# Mutating a minibinder against an ascorbate-specific EIIA protein

The starting design is a helical, 64-residue minibinder that rests its second and third helices against the target, the ascorbate-specific PTS system EIIA component from Bacillota.

Target sequence: MKEVISINNIKVNVNVKDWREAIEAAGNILLQNGNIKKKYIDDMVKAVVSMGPYMVITPGFALAHAKPSSDVLENSVSLITLKNPVKFGSINDPVNVVLCIACVDNISHINVLKAVAEKLMIEEMIAKIALCQSVEEVYSLING

Starting binder: SEAARRRRARRIVRELARAVDRSGDEREALRRFLALLDSIPDKELATDAFPEFLIEADRRRRER

All structures and outcomes here are computed, so experiments might tell a different story.

On helix 2, binder Arg27 and Leu30 meet target Met121, while Leu34 lies against target Leu113 and Lys114. On helix 3, binder Phe50 touches target Leu63, His65 and Leu113, and binder Pro51, Leu54 and Ile55 gather around target Tyr54. Salt bridges join binder Asp38 to target Lys114, and binder Glu2 and Asp48 to target Lys67.

Each round mutates the reference, meaning the best binder so far.

## Round 1: E26I, D58E

Problem: Do E26I and D58E leave the target bound more firmly?

Solution: No, about as firmly by prediction, so neither is kept. Binder Ile26 only grazes target Ile57, as the glutamate does. The longer Glu58 gains a hydrogen bond to the backbone of target Ile91, but binder Glu2 loses its salt bridge, perhaps offsetting the gain.

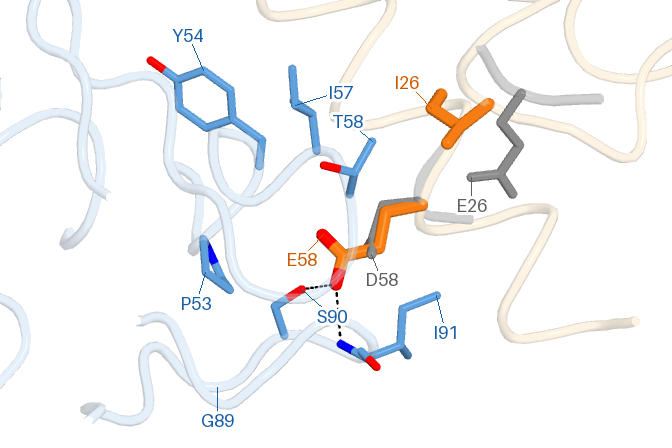
D58E and E26I near target Ile57 and Ile91, with old side chains gray, new ones orange and target residues blue. Dashes in these pictures mark polar contacts in a single prediction; the text follows the consensus of the predictions, so the two can differ.

## Round 2: E26R, R27K, R31I, L54Y

Problem: Is the E26R, R27K, R31I, L54Y variant a gain or a loss for binding?

Solution: Seemingly a large loss, with no reliable predicted placement. In the reference, binder Arg27 hydrogen-bonds to the backbone of target Met121, and binder Leu54 fits against target Tyr54 and Ile57. A shorter lysine or bulkier tyrosine could disturb these contacts, but the cause is unresolved.

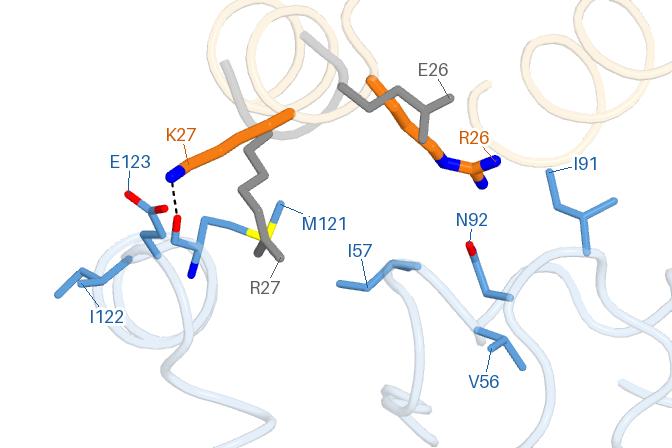
R27K and E26R with target Ile57, Met121 and Glu123.

## Round 3: L34Y, D38E

Problem: Are L34Y and D38E likely to strengthen binding?

Solution: No, they are predicted to weaken it. Both original residues lean on target Lys114, so an added phenol ring and a longer acid might crowd it. The variant's pose is too uncertain to confirm this.

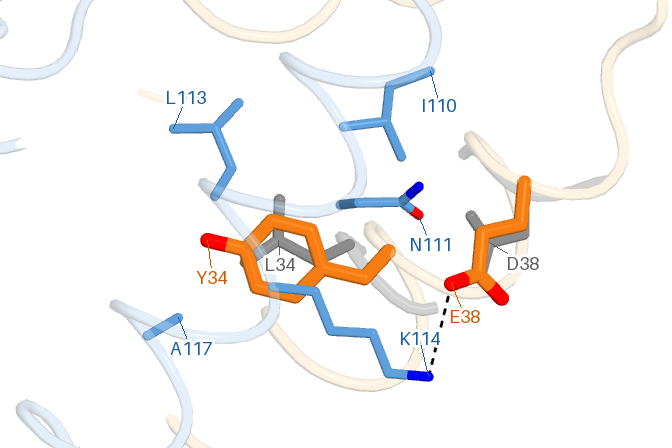
L34Y and D38E with target Leu113, Lys114 and Ala117.

## Round 4: L34F, T47V

Problem: With L34F and T47V, would the binder hold the target more firmly?

Solution: No, the modelled hold is about the same, and the reference stays. Binder Phe34 extends to target Ala117, while Val47 trades threonine's hydrogen bond to target Asn106 for contact with target Lys67 and Ile110. Binder Asp38 no longer nestles against target Lys114, so gains and losses may cancel.

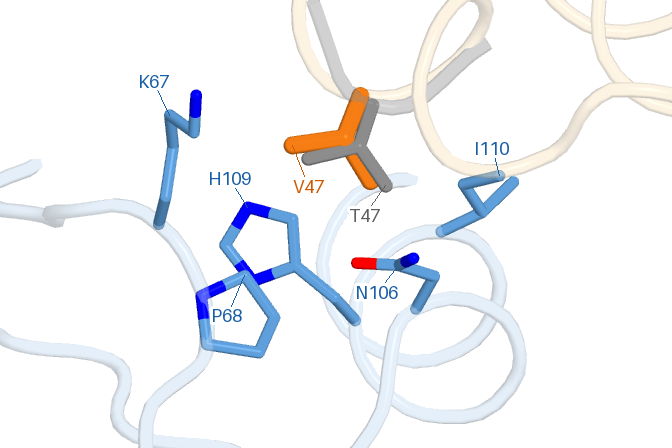
T47V among target Lys67, Asn106, His109 and Ile110.

## Round 5: L34S, D48W

Problem: L34S with D48W: good idea or bad idea for binding?

Solution: Bad idea; predicted binding drops sharply, and no dependable pose emerges. Serine removes much of the nonpolar surface facing target Leu113, and tryptophan cannot replace the salt bridge to target Lys67. Either could be responsible.

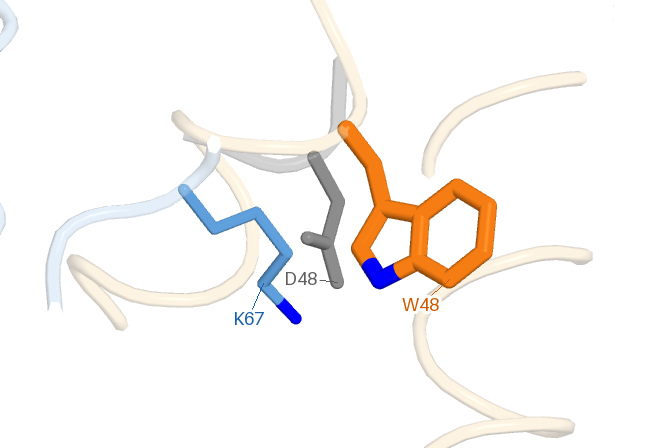
D48W near target Lys67, with the variant laid onto the earlier design's pose.

## Round 6: T47V, D58E

Problem: Would the T47V, D58E variant outcompete the reference for the target?

Solution: Plausibly yes: predicted binding improves, and this becomes the reference. Valine replaces threonine's hydroxyl with a methyl, giving up a hydrogen bond but adding nonpolar contact with target Ile110. Binder Glu58 reaches the backbone of target Ile91, a residue that aspartate only brushes. Each mutation also appears in a neutral pairing, so neither earns sole credit.

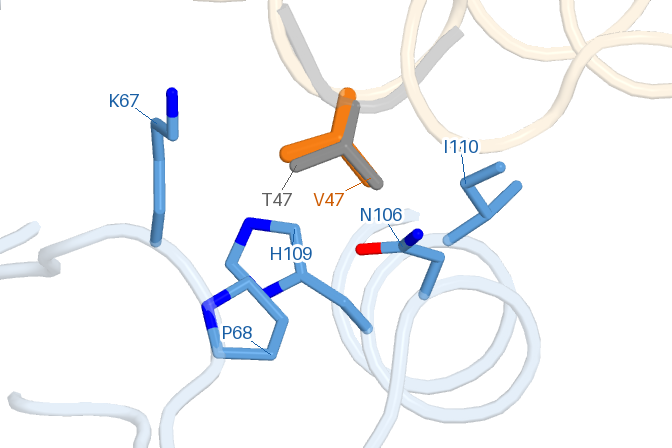
T47V beside target Asn106, His109 and Ile110.

## Round 7: E26I, L34F, L36F, L37A

Problem: Do E26I, L34F, L36F and L37A leave the target bound more firmly?

Solution: Yes, more firmly in the prediction, and all four carry forward. Glancing contacts become closer ones, with binder Ile26 on target Ile57 and binder Ala37 on target Ile110. Binder Phe34 adds target Ala117, while Phe36 makes no lasting target contact. Binder Arg61 also gains a hydrogen bond to target Asn92. Broader hydrophobic coverage plausibly helps, though the contributions cannot be separated.

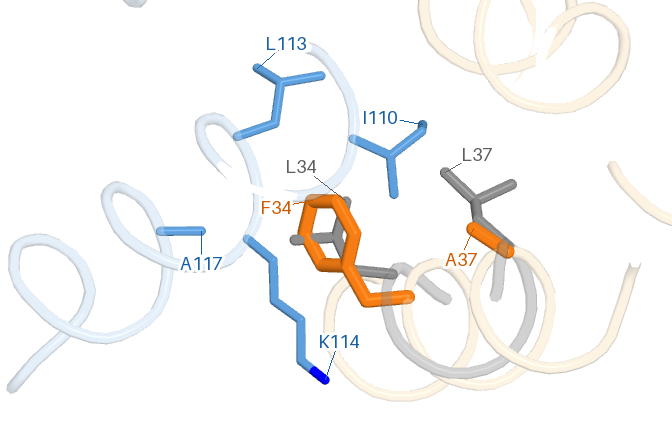
L34F and L37A with target Ile110, Leu113, Lys114 and Ala117.

## Round 8: D38E, E44W, D48W, E58N

Problem: Do D38E, E44W, D48W and E58N add up to a gain or a loss?

Solution: A large predicted loss. The binder shifts, and its salt bridges from positions 38 and 48 to target Lys114 and Lys67 disappear. Binder Trp44 settles around target Pro68, and Asn58 bonds to the backbone of target Ile57 instead of Ile91. These new contacts apparently cannot repay the lost charge pairing and altered fit.

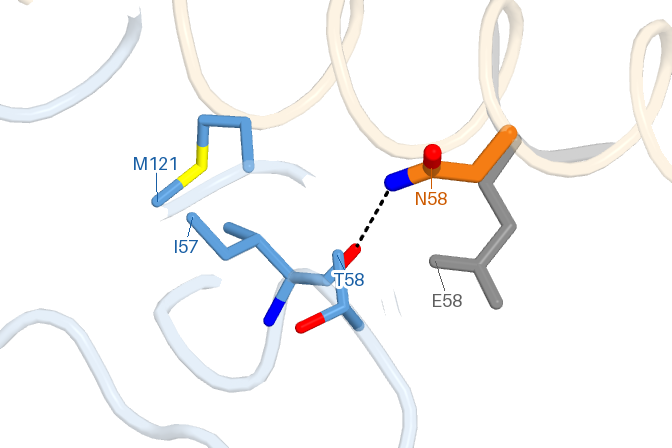
E58N near target Ile57, Thr58 and Met121, with the old binder laid onto the new pose.

## Round 9: L30F, I55A

Problem: Is L30F with I55A likely to strengthen binding?

Solution: No, binding is expected to weaken. Binder Phe30 keeps target Met121 and adds Ile57, but binder Ile26 loses that same isoleucine and Phe34 loses target Ala117. Shrinking binder Ile55 to alanine abandons target Met51 and most contact with Tyr54, probably leaving that hydrophobic patch poorly covered.

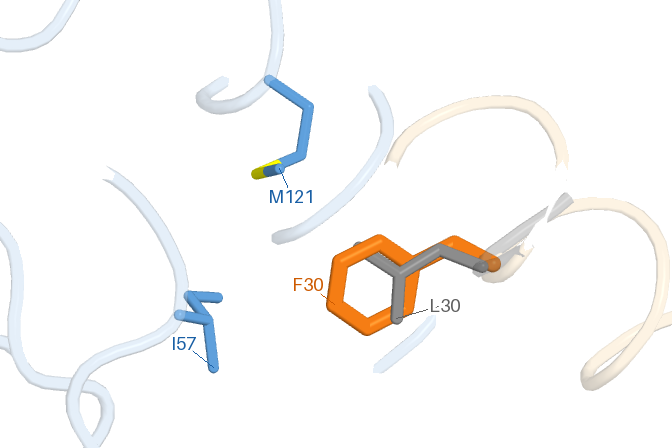
L30F with target Ile57 and Met121.

## Round 10: R27I, D38W

Problem: Given R27I and D38W, would the binder hold on more firmly?

Solution: No, less firmly as modelled. Binder Ile27 still touches target Met121, but its side chain cannot donate arginine's hydrogen bond. Binder Trp38 forfeits the salt bridge to target Lys114 and merely skims Asn111. Both sites seem to prefer polar partners.

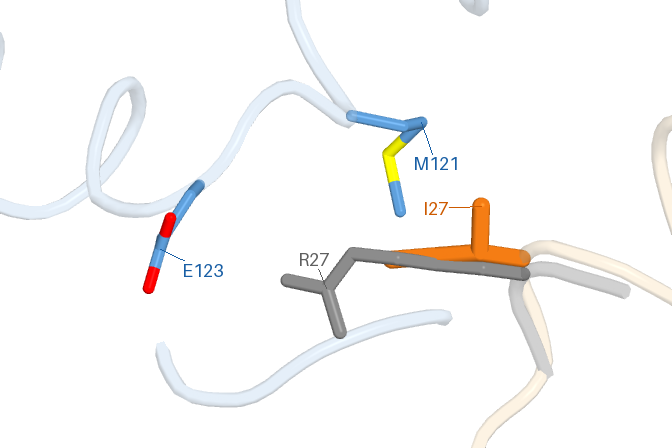
R27I beside target Met121 and Glu123.

## Round 11: L30F, F34L

Problem: L30F with F34L: good idea or bad idea?

Solution: Good idea; predicted affinity rises, making this the new reference. The aromatic ring effectively moves one turn along helix 2. Where binder Leu30 meets only target Met121, Phe30 spans target Leu113, Ala117 and Met121. The restored binder Leu34 gives up target Ala117 but keeps Leu113 and Lys114. Comparison with round 9 suggests that a smaller neighbor lets the ring settle against the target helix.

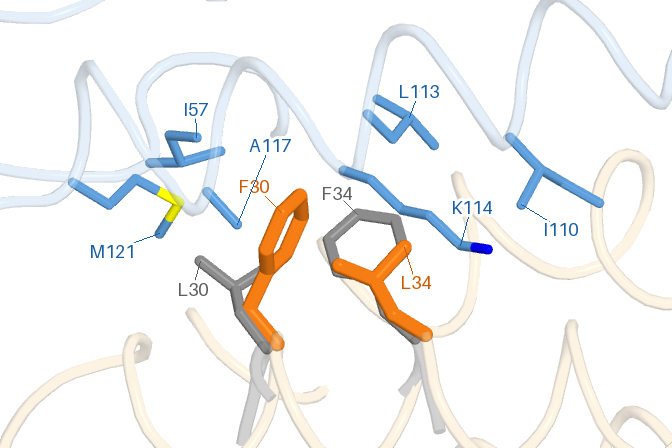
F34L and L30F with target Leu113, Lys114, Ala117 and Met121.

## Round 12: F30H, L54V

Problem: Would the F30H, L54V variant outcompete the reference?

Solution: No, it is predicted to lose by a wide margin. Binder His30, more polar than phenylalanine, leaves target Leu113 and Ala117 and touches Ile57 and Met121. Binder Val54 keeps leucine's partners with a shorter side chain, while binder Phe50 loses target Leu63. The hydrophobic center probably fits less snugly.

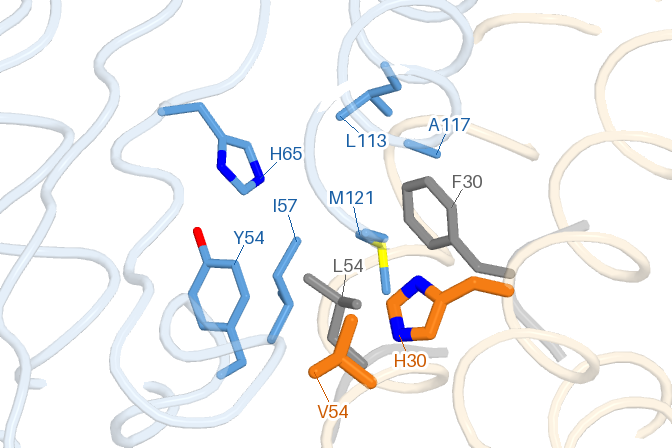
F30H and L54V with target Tyr54, Ile57, Leu113 and Met121.

## Round 13: I26M, I55K, R61T, R62M

Problem: Do I26M, I55K, R61T and R62M leave the target more firmly bound?

Solution: No, the computed hold is weaker. Binder Met26 adds target Met121, and Met62 preserves contact with target Ile91. However, binder Thr61 lacks arginine's hydrogen bond to target Asn92, and Lys55 exchanges nonpolar contact with target Met51 and Tyr54 for a hydrogen bond to the Met51 backbone. These losses may outweigh the additions.

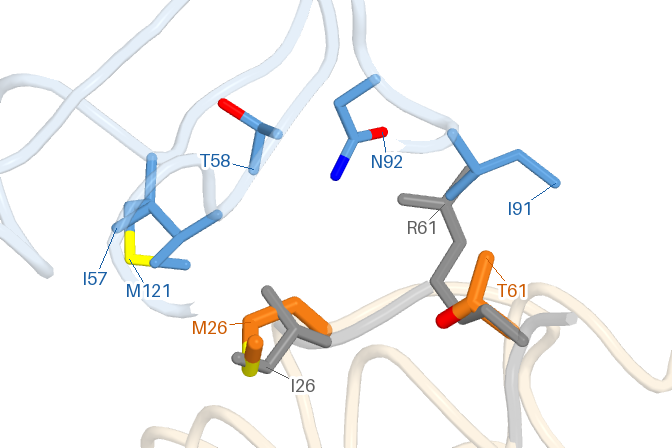
I26M and R61T with target Ile57, Ile91, Asn92 and Met121.

## Round 14: F30M, V47L

Problem: Is F30M with V47L a gain or a loss for binding?

Solution: Seemingly a loss, going by the prediction. Binder Met30 retains only target Met121, and Leu47 loses valine's contact with target Pro68. Both replacements are hydrophobic, which suggests that shape matters too.

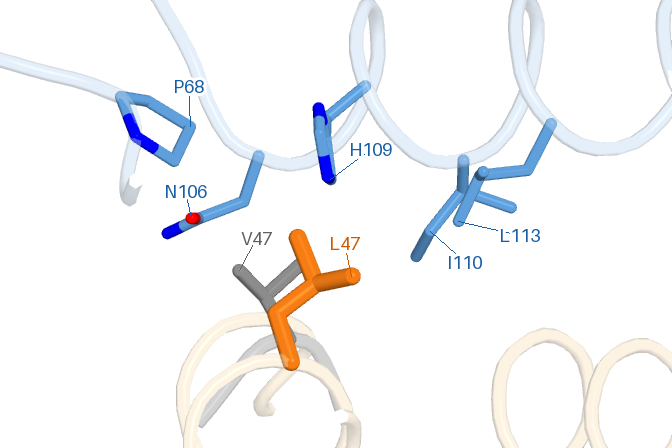
V47L among target Pro68, Asn106, His109 and Ile110.

## Round 15: D21G, L34F, I55A, A57L

Problem: Are D21G, L34F, I55A and A57L likely to strengthen binding?

Solution: No, predicted binding is far weaker. Binder Phe34 gains no partners over leucine, binder Phe30 loses target Leu113, and Ala55 falls short of target Met51. Binder positions 21 and 57 have no steady target contact before or after, so any effect there is presumably indirect.

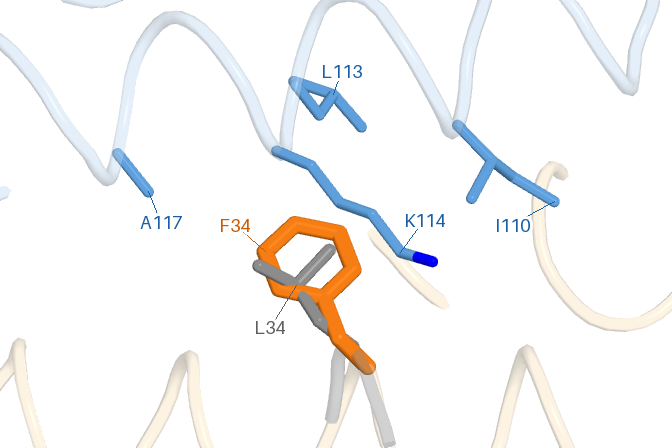
L34F with target Ile110, Leu113, Lys114 and Ala117.

## Round 16: D21G, L34F

Problem: With just D21G and L34F, would the binder hold the target more firmly?

Solution: No, far less firmly as modelled, so a large loss does not require I55A or A57L. Binder Phe34 again adds no partners, and Phe30 again leaves target Leu113. Because L34F is tolerated beside binder Leu30 in rounds 4 and 7, the neighboring rings may crowd each other. Glycine could also destabilize helix 1, and these explanations remain entangled.

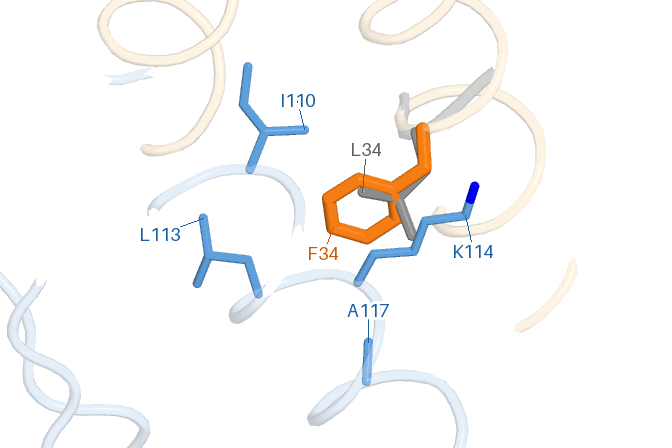
L34F beside target Leu113, Lys114 and Ala117.

## What this target wants from a binder

The best design comes from round 11 and is predicted to bind far better than the start. It carries E26I, L30F, L36F, L37A, T47V and D58E.

Final binder: SEAARRRRARRIVRELARAVDRSGDIREAFRRFLAFADSIPDKELAVDAFPEFLIEAERRRRER

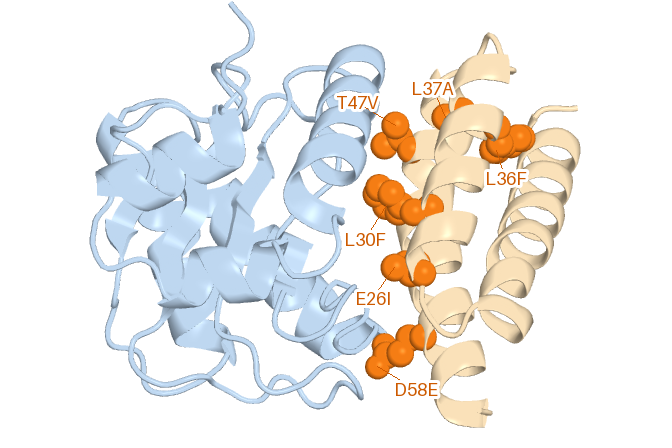
The whole final complex, with the target pale blue, the binder pale orange and side chains that differ from the start as orange spheres.

The predictions favor a closely fitted hydrophobic center. On binder helix 2, that means Phe30 against target Leu113, Ala117 and Met121, with the smaller binder Leu34 beside it and Ile26 and Ala37 on the flanks. On binder helix 3, it means a compact Val47 near target Ile110, an aromatic Phe50 near target Leu63, and nonpolar Pro51, Leu54 and Ile55 around target Tyr54. Binder positions 50 and 51 are never varied, so their preferences are untested.

Around this center, the predictions favor matched polar partners: binder Asp38 and Asp48 for target Lys114 and Lys67, binder Arg27 for target Glu123 and the Met121 backbone, and binder Glu58 and Arg61 for the target loop from Ser90 to Asn92.

They disfavor variants with phenylalanine at both binder positions 30 and 34, small or polar substitutes in the center, or tryptophan in place of the salt-bridging aspartates. Since every round combines mutations, these preferences are inferences drawn across variants.